# An antibody Fv against the N-terminal domain of TFIIS

The binder covered a mostly helical face of the TFIIS N-terminal domain of bovine transcription elongation factor A protein 1. Leucines and a methionine offered nonpolar surface there, alongside basic side chains and scattered acids.

Target: DEVIRIAKKMDKMVQKKNAAGALDLLKELKNIPMTLELLQSTRIGMSVNAIRKQSTDEEVTSLAKSLIKSWKKLLDGP

Starting Fv: VH: QVQLVQSGAEVKKPGASVKVSCKASGYNSYYVNIHWVRQAPGQGLEWIGYIRMNDGEPYYNQKFKNRVTMTRDTSTSTAYMELSRLRSEDTAVYYCARDIRGLLPGGPYFDIWGQGTTLTVSS VL: DIQMTQSPSSLSASVGDRVTITCKASQSLLDYGSNLLNWYQQKPGKAPKLLIYAADDLESGVPSRFSGSGSGTDFTLTISPVQAEDFATYYCQQGLEPPLTFGAGTKLELK

Folding the sequences together gives this model.
């Protein structure tokens, strides 16, 4: 549910083209133990990627990309 | 390691059917789609369809929909594709491929492919 | 159906060269900020191998000498510098709508 709330906030940021606070949300996501079930049910990967594609802030895009890559490792193991 | 391992080569006569298997290992197959793509000798790649591994729901290219059946067995992490009423034009290498679209963005793209199964249809 | 046109059908290059391969879709592949165009490498007797997804995202483990660019209908795969192991056939593939379709392929031959 916390992941769903973050995804909804990110989707709003994408719609409004306003990335203020995106970095803080990405940092919150980094601290949440992600699972395949959460990735599938929340679609947070899509929300994070939309932020990555829209943002011009390198700190935001770098963290978003890093999260997406770390989440793929959950599927494929260590 | 992450891989898709397919069943061996098949030789069939026109009118017969073939069933190809695609076994996943090294990852949790429940969360992915398995697509089937074929390649006739000297030709390019042709998409046949996919199956969702979690619920077994298939989606077929209309070209094949009356001749193809895709199924899966969750206990063995194996997807199957059966093609019926074979003809010489079905001679090709058949690949299965993993699509992770439901988990991560940018898909469908095929990040892991099986080794291919050669089907020869001749009289 | 979305048609994918690749050019050239073949080309020759030396180790060290910069090579570009183009792919044109019959309609825009842009979907929710991402261009759903992928690139694969295929060597004889082997399955295709993913190089680039979503037009410009490099697949893990693929050397950075491979890059993708383009948007909408026009896309480019660039190999720079070409290495001996890069001779192969390259395919683009659209992921926007079924039936998923591939370009006819570009054969890269080492001089």
């Amino acid at each position: 549910d916390e992941v769903i709330r973050i995804a909804k906030k990110m989707d709003k940021m994408v719609q409004k083209k306003n990335a203020a606070g995106a970095l803080d949300l990405l940092k919150e996501l980094k601290n949440i133990p992600m699972t395949l079930e959460l990735l599938q049910s929340t679609r947070i990967g899509m929300s994070v990627n939309a932020i990555r594609k829209q943002s011009t802030d390198e700190e935001v895009t770098s963290l978003a990309k890093s999260l997406i890559k770390s989440w793929k490792k959950l599927l494929d193991g260590p | 390691q992450v891989q898709l391992v397919q069943s061996g080569a098949e030789v069939k006569k026109p009118g017969a059917s073939v069933k190809v298997s695609c076994k996943a290992s090294g990852y949790n197959s429940y969360y992915v789609n398995i697509h089937w793509v074929r390649q006739a000798p000297g030709q390019g790649l042709e998409w046949i369809g996919y199956i969702r591994m979690n619920d077994g729901e298939p989606y077929y290219n209309q070209k094949f929909k009356n001749r193809v059946t895709m199924t899966r067995d969750t206990s063995t992490s194996t997807a199957y594709m059966e093609l019926s009423r074979l003809r010489s034009e079905d001679t090709a290498v058949y690949y299965c491929a993993r699509d992770i679209r439901g988990l991560l963005p940018g898909g469908p793209y095929f990040d892991i492919w099986g080794q291919g199964t050669t089907l020869t249809v001749s009289s | 159906d979305i048609q994918m046109t690749q050019s050239p059908s073949s080309l020759s290059a030396s180790v060290g060269d910069r090579v570009t391969i183009t792919c044109k879709a019959s309609q825009s592949l842009l979907d929710y900020g991402s261009n759903l165009l992928n690139w694969y490498q295929q060597k004889p007797g082997k399955a295709p191998k993913l190089l680039i997804y979503a037009a410009d995202d490099l697949e893990s483990g693929v050397p950075s000498r491979f890059s993708g660019s383009g948007s909408g209908t026009d896309f480019t795969l660039t190999i720079s510098p070409v290495q001996a192991e890069d001779f192969a056939t390259y395919y683009c593939q659209q992921g926007l709508e079924p039936p998923l379709t591939f370009g006819a392929g570009t054969k890269l031959e080492l001089k």

All structures and binding changes described here were computed with a model, not measured. Numbering is sequential along each chain. Binder residues carry the label VH or VL, and unlabelled residues belong to the target.

## VH tyrosine 27 to leucine, VL glutamate 59 to aspartate

VH Tyr27 lay against Leu75 and Asp76, while VL Glu59 formed a salt bridge with Lys72. The double mutant's predicted affinity decreased relative to the starting design. Aspartate kept the bridge, but leucine only grazed the ring's former partners, suggesting a cost in lost packing.

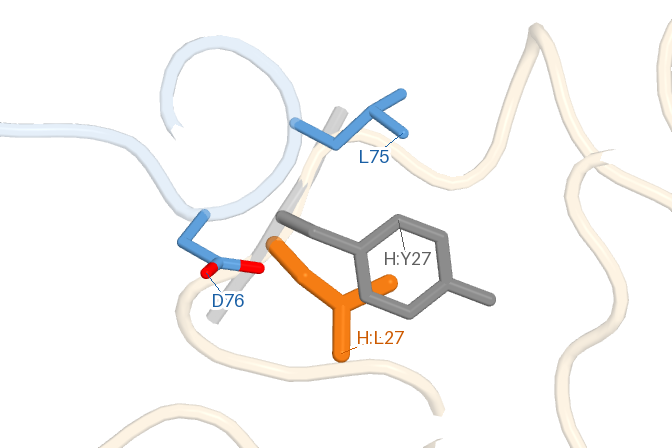
VH tyrosine 27 to leucine near Leu75 and Asp76, with the old side chain gray, the new one orange and target residues blue. Only one of the repeated predictions is pictured each time, with dashes for its possible hydrogen bonds; the text follows the consensus of the predictions, so the two can differ.

## VH tyrosine 27 to valine, VL glutamate 59 to alanine

The same ring on Leu75 and Asp76 and the same acid on Lys72 were swapped again. The modelled complex was greatly destabilized. Valine still reached Leu75, but alanine made no lasting contact. Losing the charge pair may explain the larger penalty, although neither swap was tested alone.

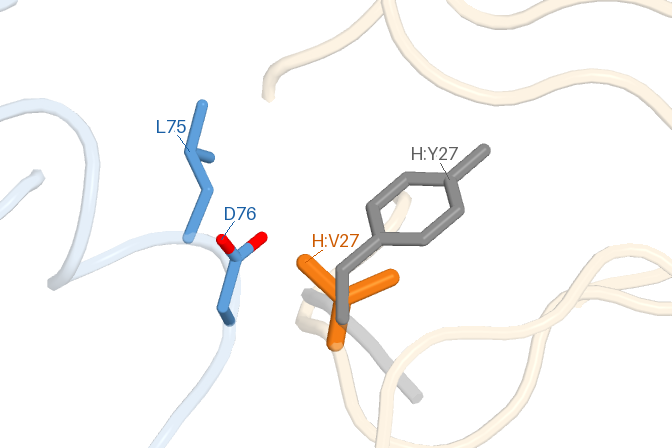
VH tyrosine 27 to valine near Leu75 and Asp76.

## VH tyrosine 31 to asparagine, VL serine 34 to tryptophan

VH Tyr31 covered Leu36, Glu37 and Gln40 and hydrogen-bonded to Glu37; VL Ser34 brushed Asn49 and Lys53. With both swaps in place, the binder was predicted to fall far short of the starting design.

Asparagine touched only Gln40. Tryptophan hydrogen-bonded to Asn49 and reached Arg52, Lys65 and Ile68, but the binder shifted, and the first VH loop lost contacts with Leu36 and Leu75. The new packing apparently could not replace them.

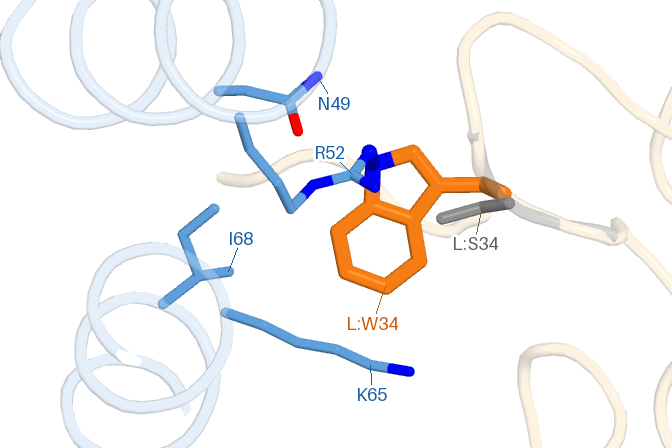
VL serine 34 to tryptophan near Asn49, Arg52, Lys65 and Ile68, with the old binder laid onto the new pose.

## VH aspartate 111 to tryptophan

VH Asp111 formed another salt bridge with Lys72. In the model, the mutant seemed to bind less strongly than the starting design. Tryptophan rested on Lys72 and Leu75, but the bridge was gone, as was one between VH Arg98 and Asp76. Charge pairing probably mattered more here than added surface.

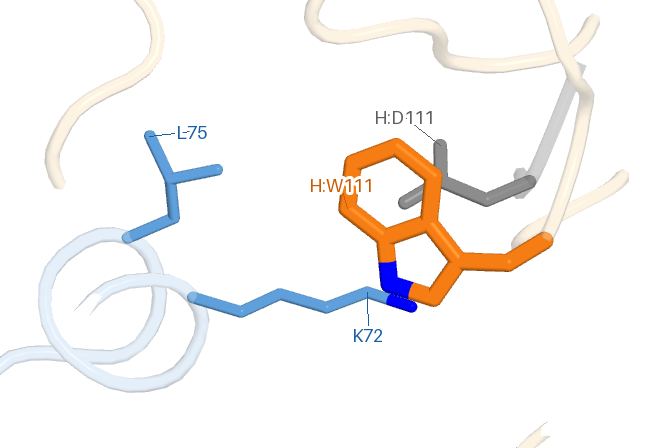
VH aspartate 111 to tryptophan near Lys72 and Leu75.

## VL glycine 33 to glutamine

VL Gly33 made only glancing contact with Lys53. The predicted effect of the swap was stronger binding. Glutamine reached Val14 and Ala50, plausibly covering nonpolar surface that glycine left open. This mutant became the best design so far.

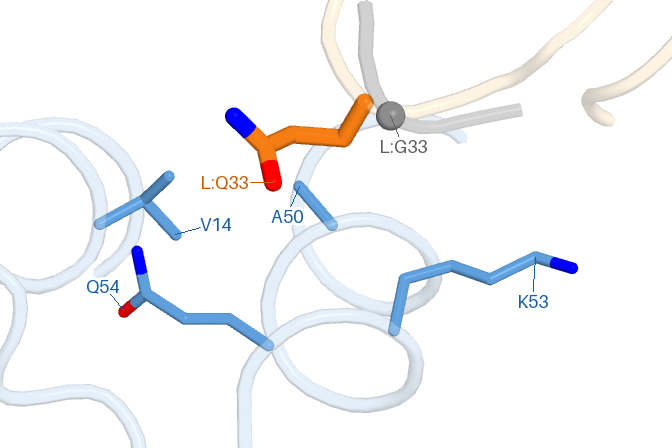
VL glycine 33 to glutamine near Val14, Ala50, Lys53 and Gln54.

## VH tyrosine 31 to phenylalanine, VL tyrosine 32 to arginine

VH Tyr31 now touched Leu36 and Gln40, while VL Tyr32 hydrogen-bonded to Asp11 and lay on Met46 and Ala50. The swaps loosened the binder's computed hold. Phenylalanine covered Leu36, Glu37 and Gln40, but arginine found no steady partner and VL Gln33 lost Val14, pointing to the VL loop as the likelier cause.

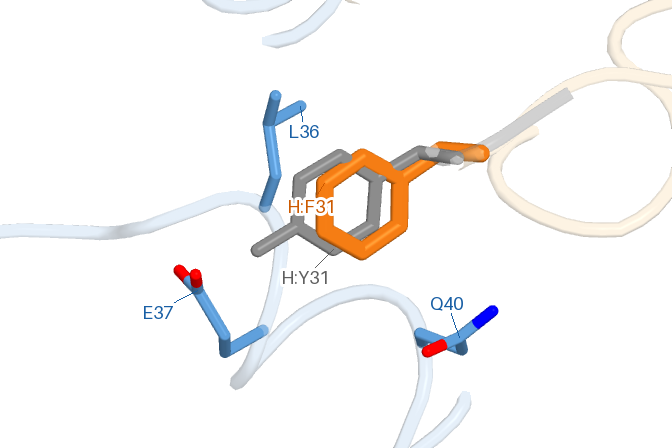
VH tyrosine 31 to phenylalanine near Leu36, Glu37 and Gln40.

## VH tyrosine 27 to isoleucine, VH leucine 104 to lysine

VH Tyr27 touched Leu75, and VH Leu104 sat against Trp71 and Lys72. This mutant's predicted affinity dropped sharply. Isoleucine scarcely reached Leu75, and lysine brought a positive charge close to Lys72. Repulsion and lost packing probably both contributed.

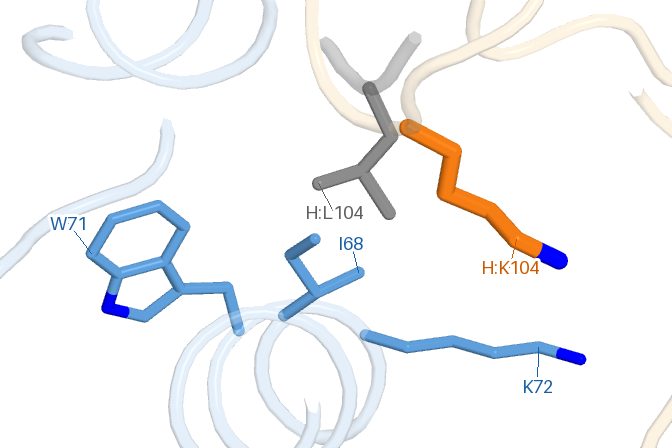
VH leucine 104 to lysine near Ile68, Trp71 and Lys72.

## VH tyrosine 31 to histidine

VH Tyr31 rested on Leu36 and Gln40. When histidine was modelled there, the complex was destabilized. It touched Leu36 and Glu37 and hydrogen-bonded to Gln40, but VH Leu103 lost Leu36 and Leu39. A smaller, more polar ring may have supported this leucine cluster less well.

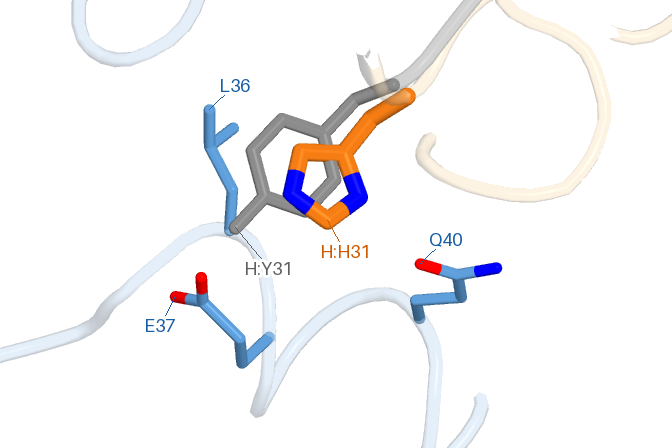
VH tyrosine 31 to histidine near Leu36, Glu37 and Gln40.

## VH leucine 103 to histidine, VH proline 105 to serine

VH Leu103 nestled among Leu36, Leu39, Gln40 and Leu75, and VH Pro105 against Gly45, Met46 and Asn49. With these swaps, the binder was predicted to underperform the best design so far. Histidine moved to Met46, making a backbone hydrogen bond, and serine kept only Asn49. Leaving the leucine patch likely cost more than the new bond returned.

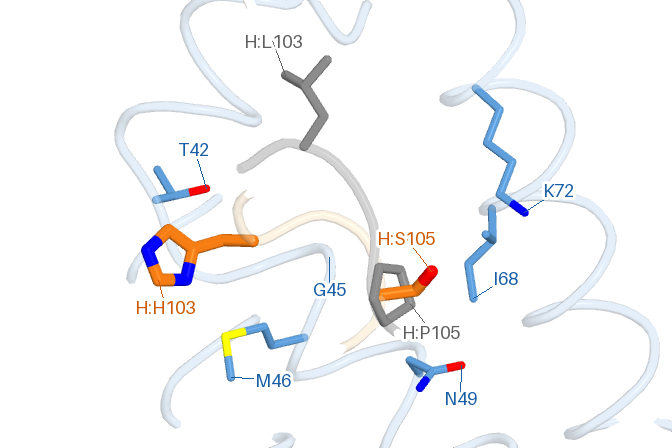
VH leucine 103 to histidine and VH proline 105 to serine near Gly45, Met46 and Asn49, with the old binder laid onto the new pose.

## VH tyrosine 31 to phenylalanine, VH proline 108 to tyrosine

VH Tyr31 touched Leu36 and Gln40, whereas VH Pro108 had no steady target contact. The modelled mutant appeared to bind more strongly than the best design so far, and both swaps were carried forward. Phenylalanine covered Leu36, Glu37 and Gln40, while VH Tyr108 found no lasting partner on the target. The contacts did not readily explain the gain.

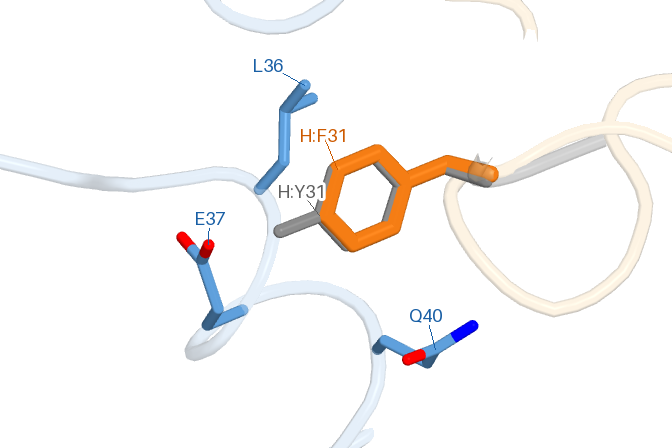
VH tyrosine 31 to phenylalanine near Leu36, Glu37 and Gln40.

## VH arginine 101 to phenylalanine, VL tyrosine 32 to arginine

VH Arg101 lacked a steady target partner, and VL Tyr32 hydrogen-bonded to Asp11 and touched Ala50. The expected effect was slightly stronger binding, and both swaps were kept.

This time VL Arg32 formed a salt bridge with Asp11, and it joined VH Phe101 against Met46. The backbones of VH Phe101 and VH Gly102 hydrogen-bonded to Arg43. Since VL Arg32 had found no partner earlier, its usefulness probably depended on its surroundings.

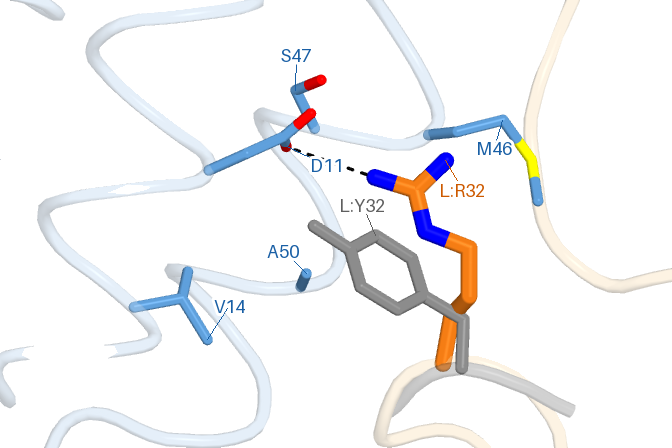
VL tyrosine 32 to arginine near Asp11, Val14, Met46 and Ala50.

## VL arginine 32 to tyrosine

VL Arg32, paired with Asp11 and touching Met46, was reverted alone. The computed hold became looser. Tyrosine hydrogen-bonded to Asp11 and touched Val14 and Ala50, but VH Phe101 left Met46 and both backbone bonds to Arg43 disappeared. Arginine thus seemed to help in this setting, perhaps through its charge and by supporting the VH loop.

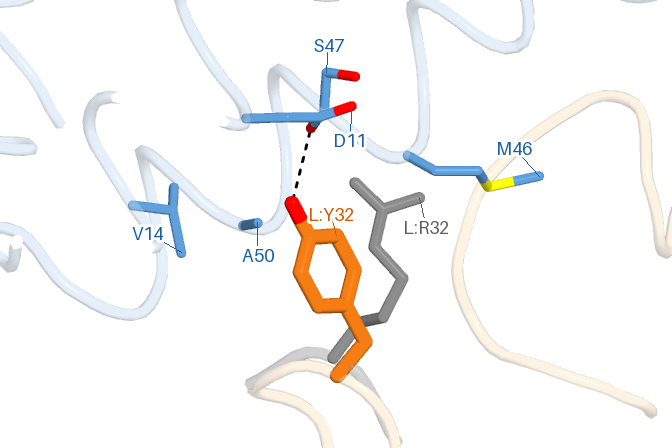
VL arginine 32 to tyrosine near Asp11, Val14, Met46 and Ala50.

## VH aspartate 99 to serine, VL aspartate 31 to glutamate

Neither aspartate engaged the target steadily. The mutant's predicted affinity was about the same, and the swaps were not kept. The new residues made no lasting contact either, and contact changes elsewhere apparently balanced out.

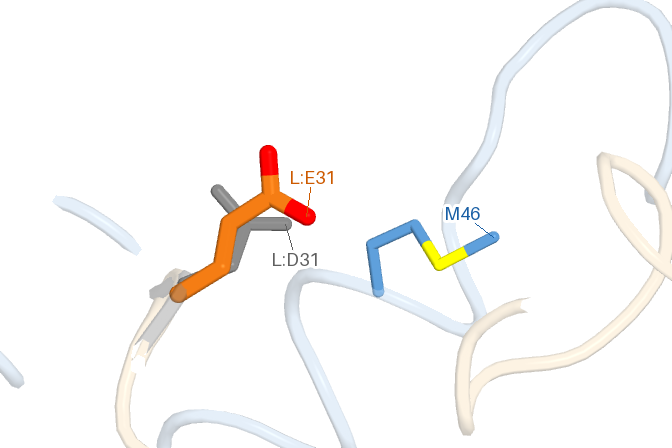
VL aspartate 31 to glutamate, shown with Met46.

## VH phenylalanine 31 to tyrosine

VH Phe31 covered Leu36, Glu37 and Gln40. When tyrosine was modelled back in, the complex was essentially unaffected, so phenylalanine stayed. Tyrosine kept those contacts and added a hydrogen bond to Glu37, which may merely have replaced bonds to water. The tie hinted that VH Tyr108 had contributed to the earlier gain, though it was never tested alone.

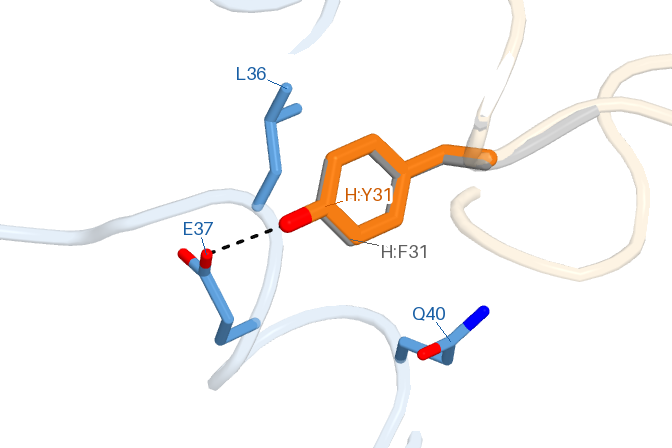
VH phenylalanine 31 to tyrosine near Leu36, Glu37 and Gln40.

## VL aspartate 56 to arginine

VL Asp56 formed a salt bridge with Lys53. With arginine in place, the binder was predicted to perform far worse than the best design so far. A positive charge now faced Lys53, presumably turning attraction into repulsion, and the backbone bonds to Arg43 were also lost.

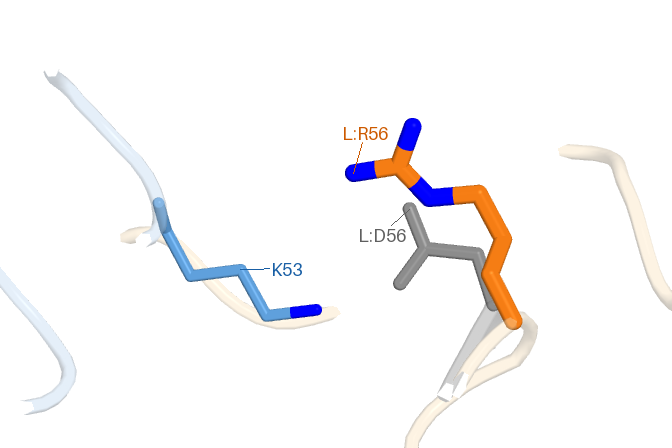
VL aspartate 56 to arginine near Lys53.

## VL aspartate 56 to glutamine

The same partner of Lys53 was swapped for a neutral amide. In the model, this mutant seemed to bind less strongly than the best design so far. Glutamine only brushed Lys53. Its milder penalty compared with arginine suggested that losing the bridge carried one cost and repulsion added another.

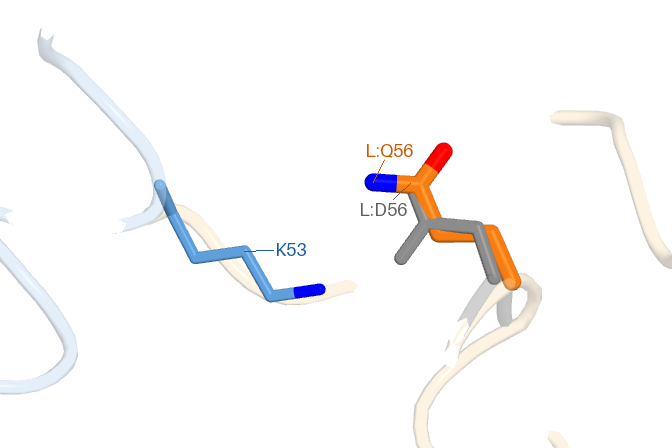
VL aspartate 56 to glutamine near Lys53.

## What this target wants from a binder

The best design overall carried VH tyrosine 31 to phenylalanine, VH arginine 101 to phenylalanine, VH proline 108 to tyrosine, VL tyrosine 32 to arginine and VL glycine 33 to glutamine. It was predicted to bind far better than the starting design, with a confidently modelled interface.

Final Fv: VH: QVQLVQSGAEVKKPGASVKVSCKASGYNSYFVNIHWVRQAPGQGLEWIGYIRMNDGEPYYNQKFKNRVTMTRDTSTSTAYMELSRLRSEDTAVYYCARDIFGLLPGGYYFDIWGQGTTLTVSS VL: DIQMTQSPSSLSASVGDRVTITCKASQSLLDRQSNLLNWYQQKPGKAPKLLIYAADDLESGVPSRFSGSGSGTDFTLTISPVQAEDFATYYCQQGLEPPLTFGAGTKLELK

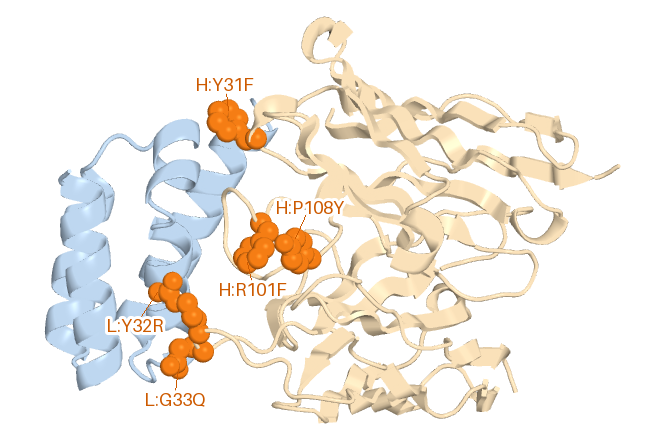
The final complex, with the target pale blue, the binder pale orange and side chains that differ from the start as orange spheres.

The predictions favored nonpolar cover over Leu36, Leu39, Met46, Trp71 and Leu75. That meant phenylalanine or tyrosine at VH 31 and, on the evidence of paired swaps only, retaining VH Tyr27, VH Leu103, VH Leu104 and VH Pro105. They also favored acids facing the lysines, with VL Asp56 at Lys53, and VH Asp111 and probably VL Glu59 at Lys72. Glutamine was preferred to glycine at VL 33 beside Ala50, and arginine to tyrosine at VL 32 beside Asp11 when VH Phe101 was present.

The predictions disfavored small or polar replacements on the nonpolar patches and the removal of bridging acids. Both mutants that swapped in a positive side chain beside Lys53 or Lys72 fared especially poorly.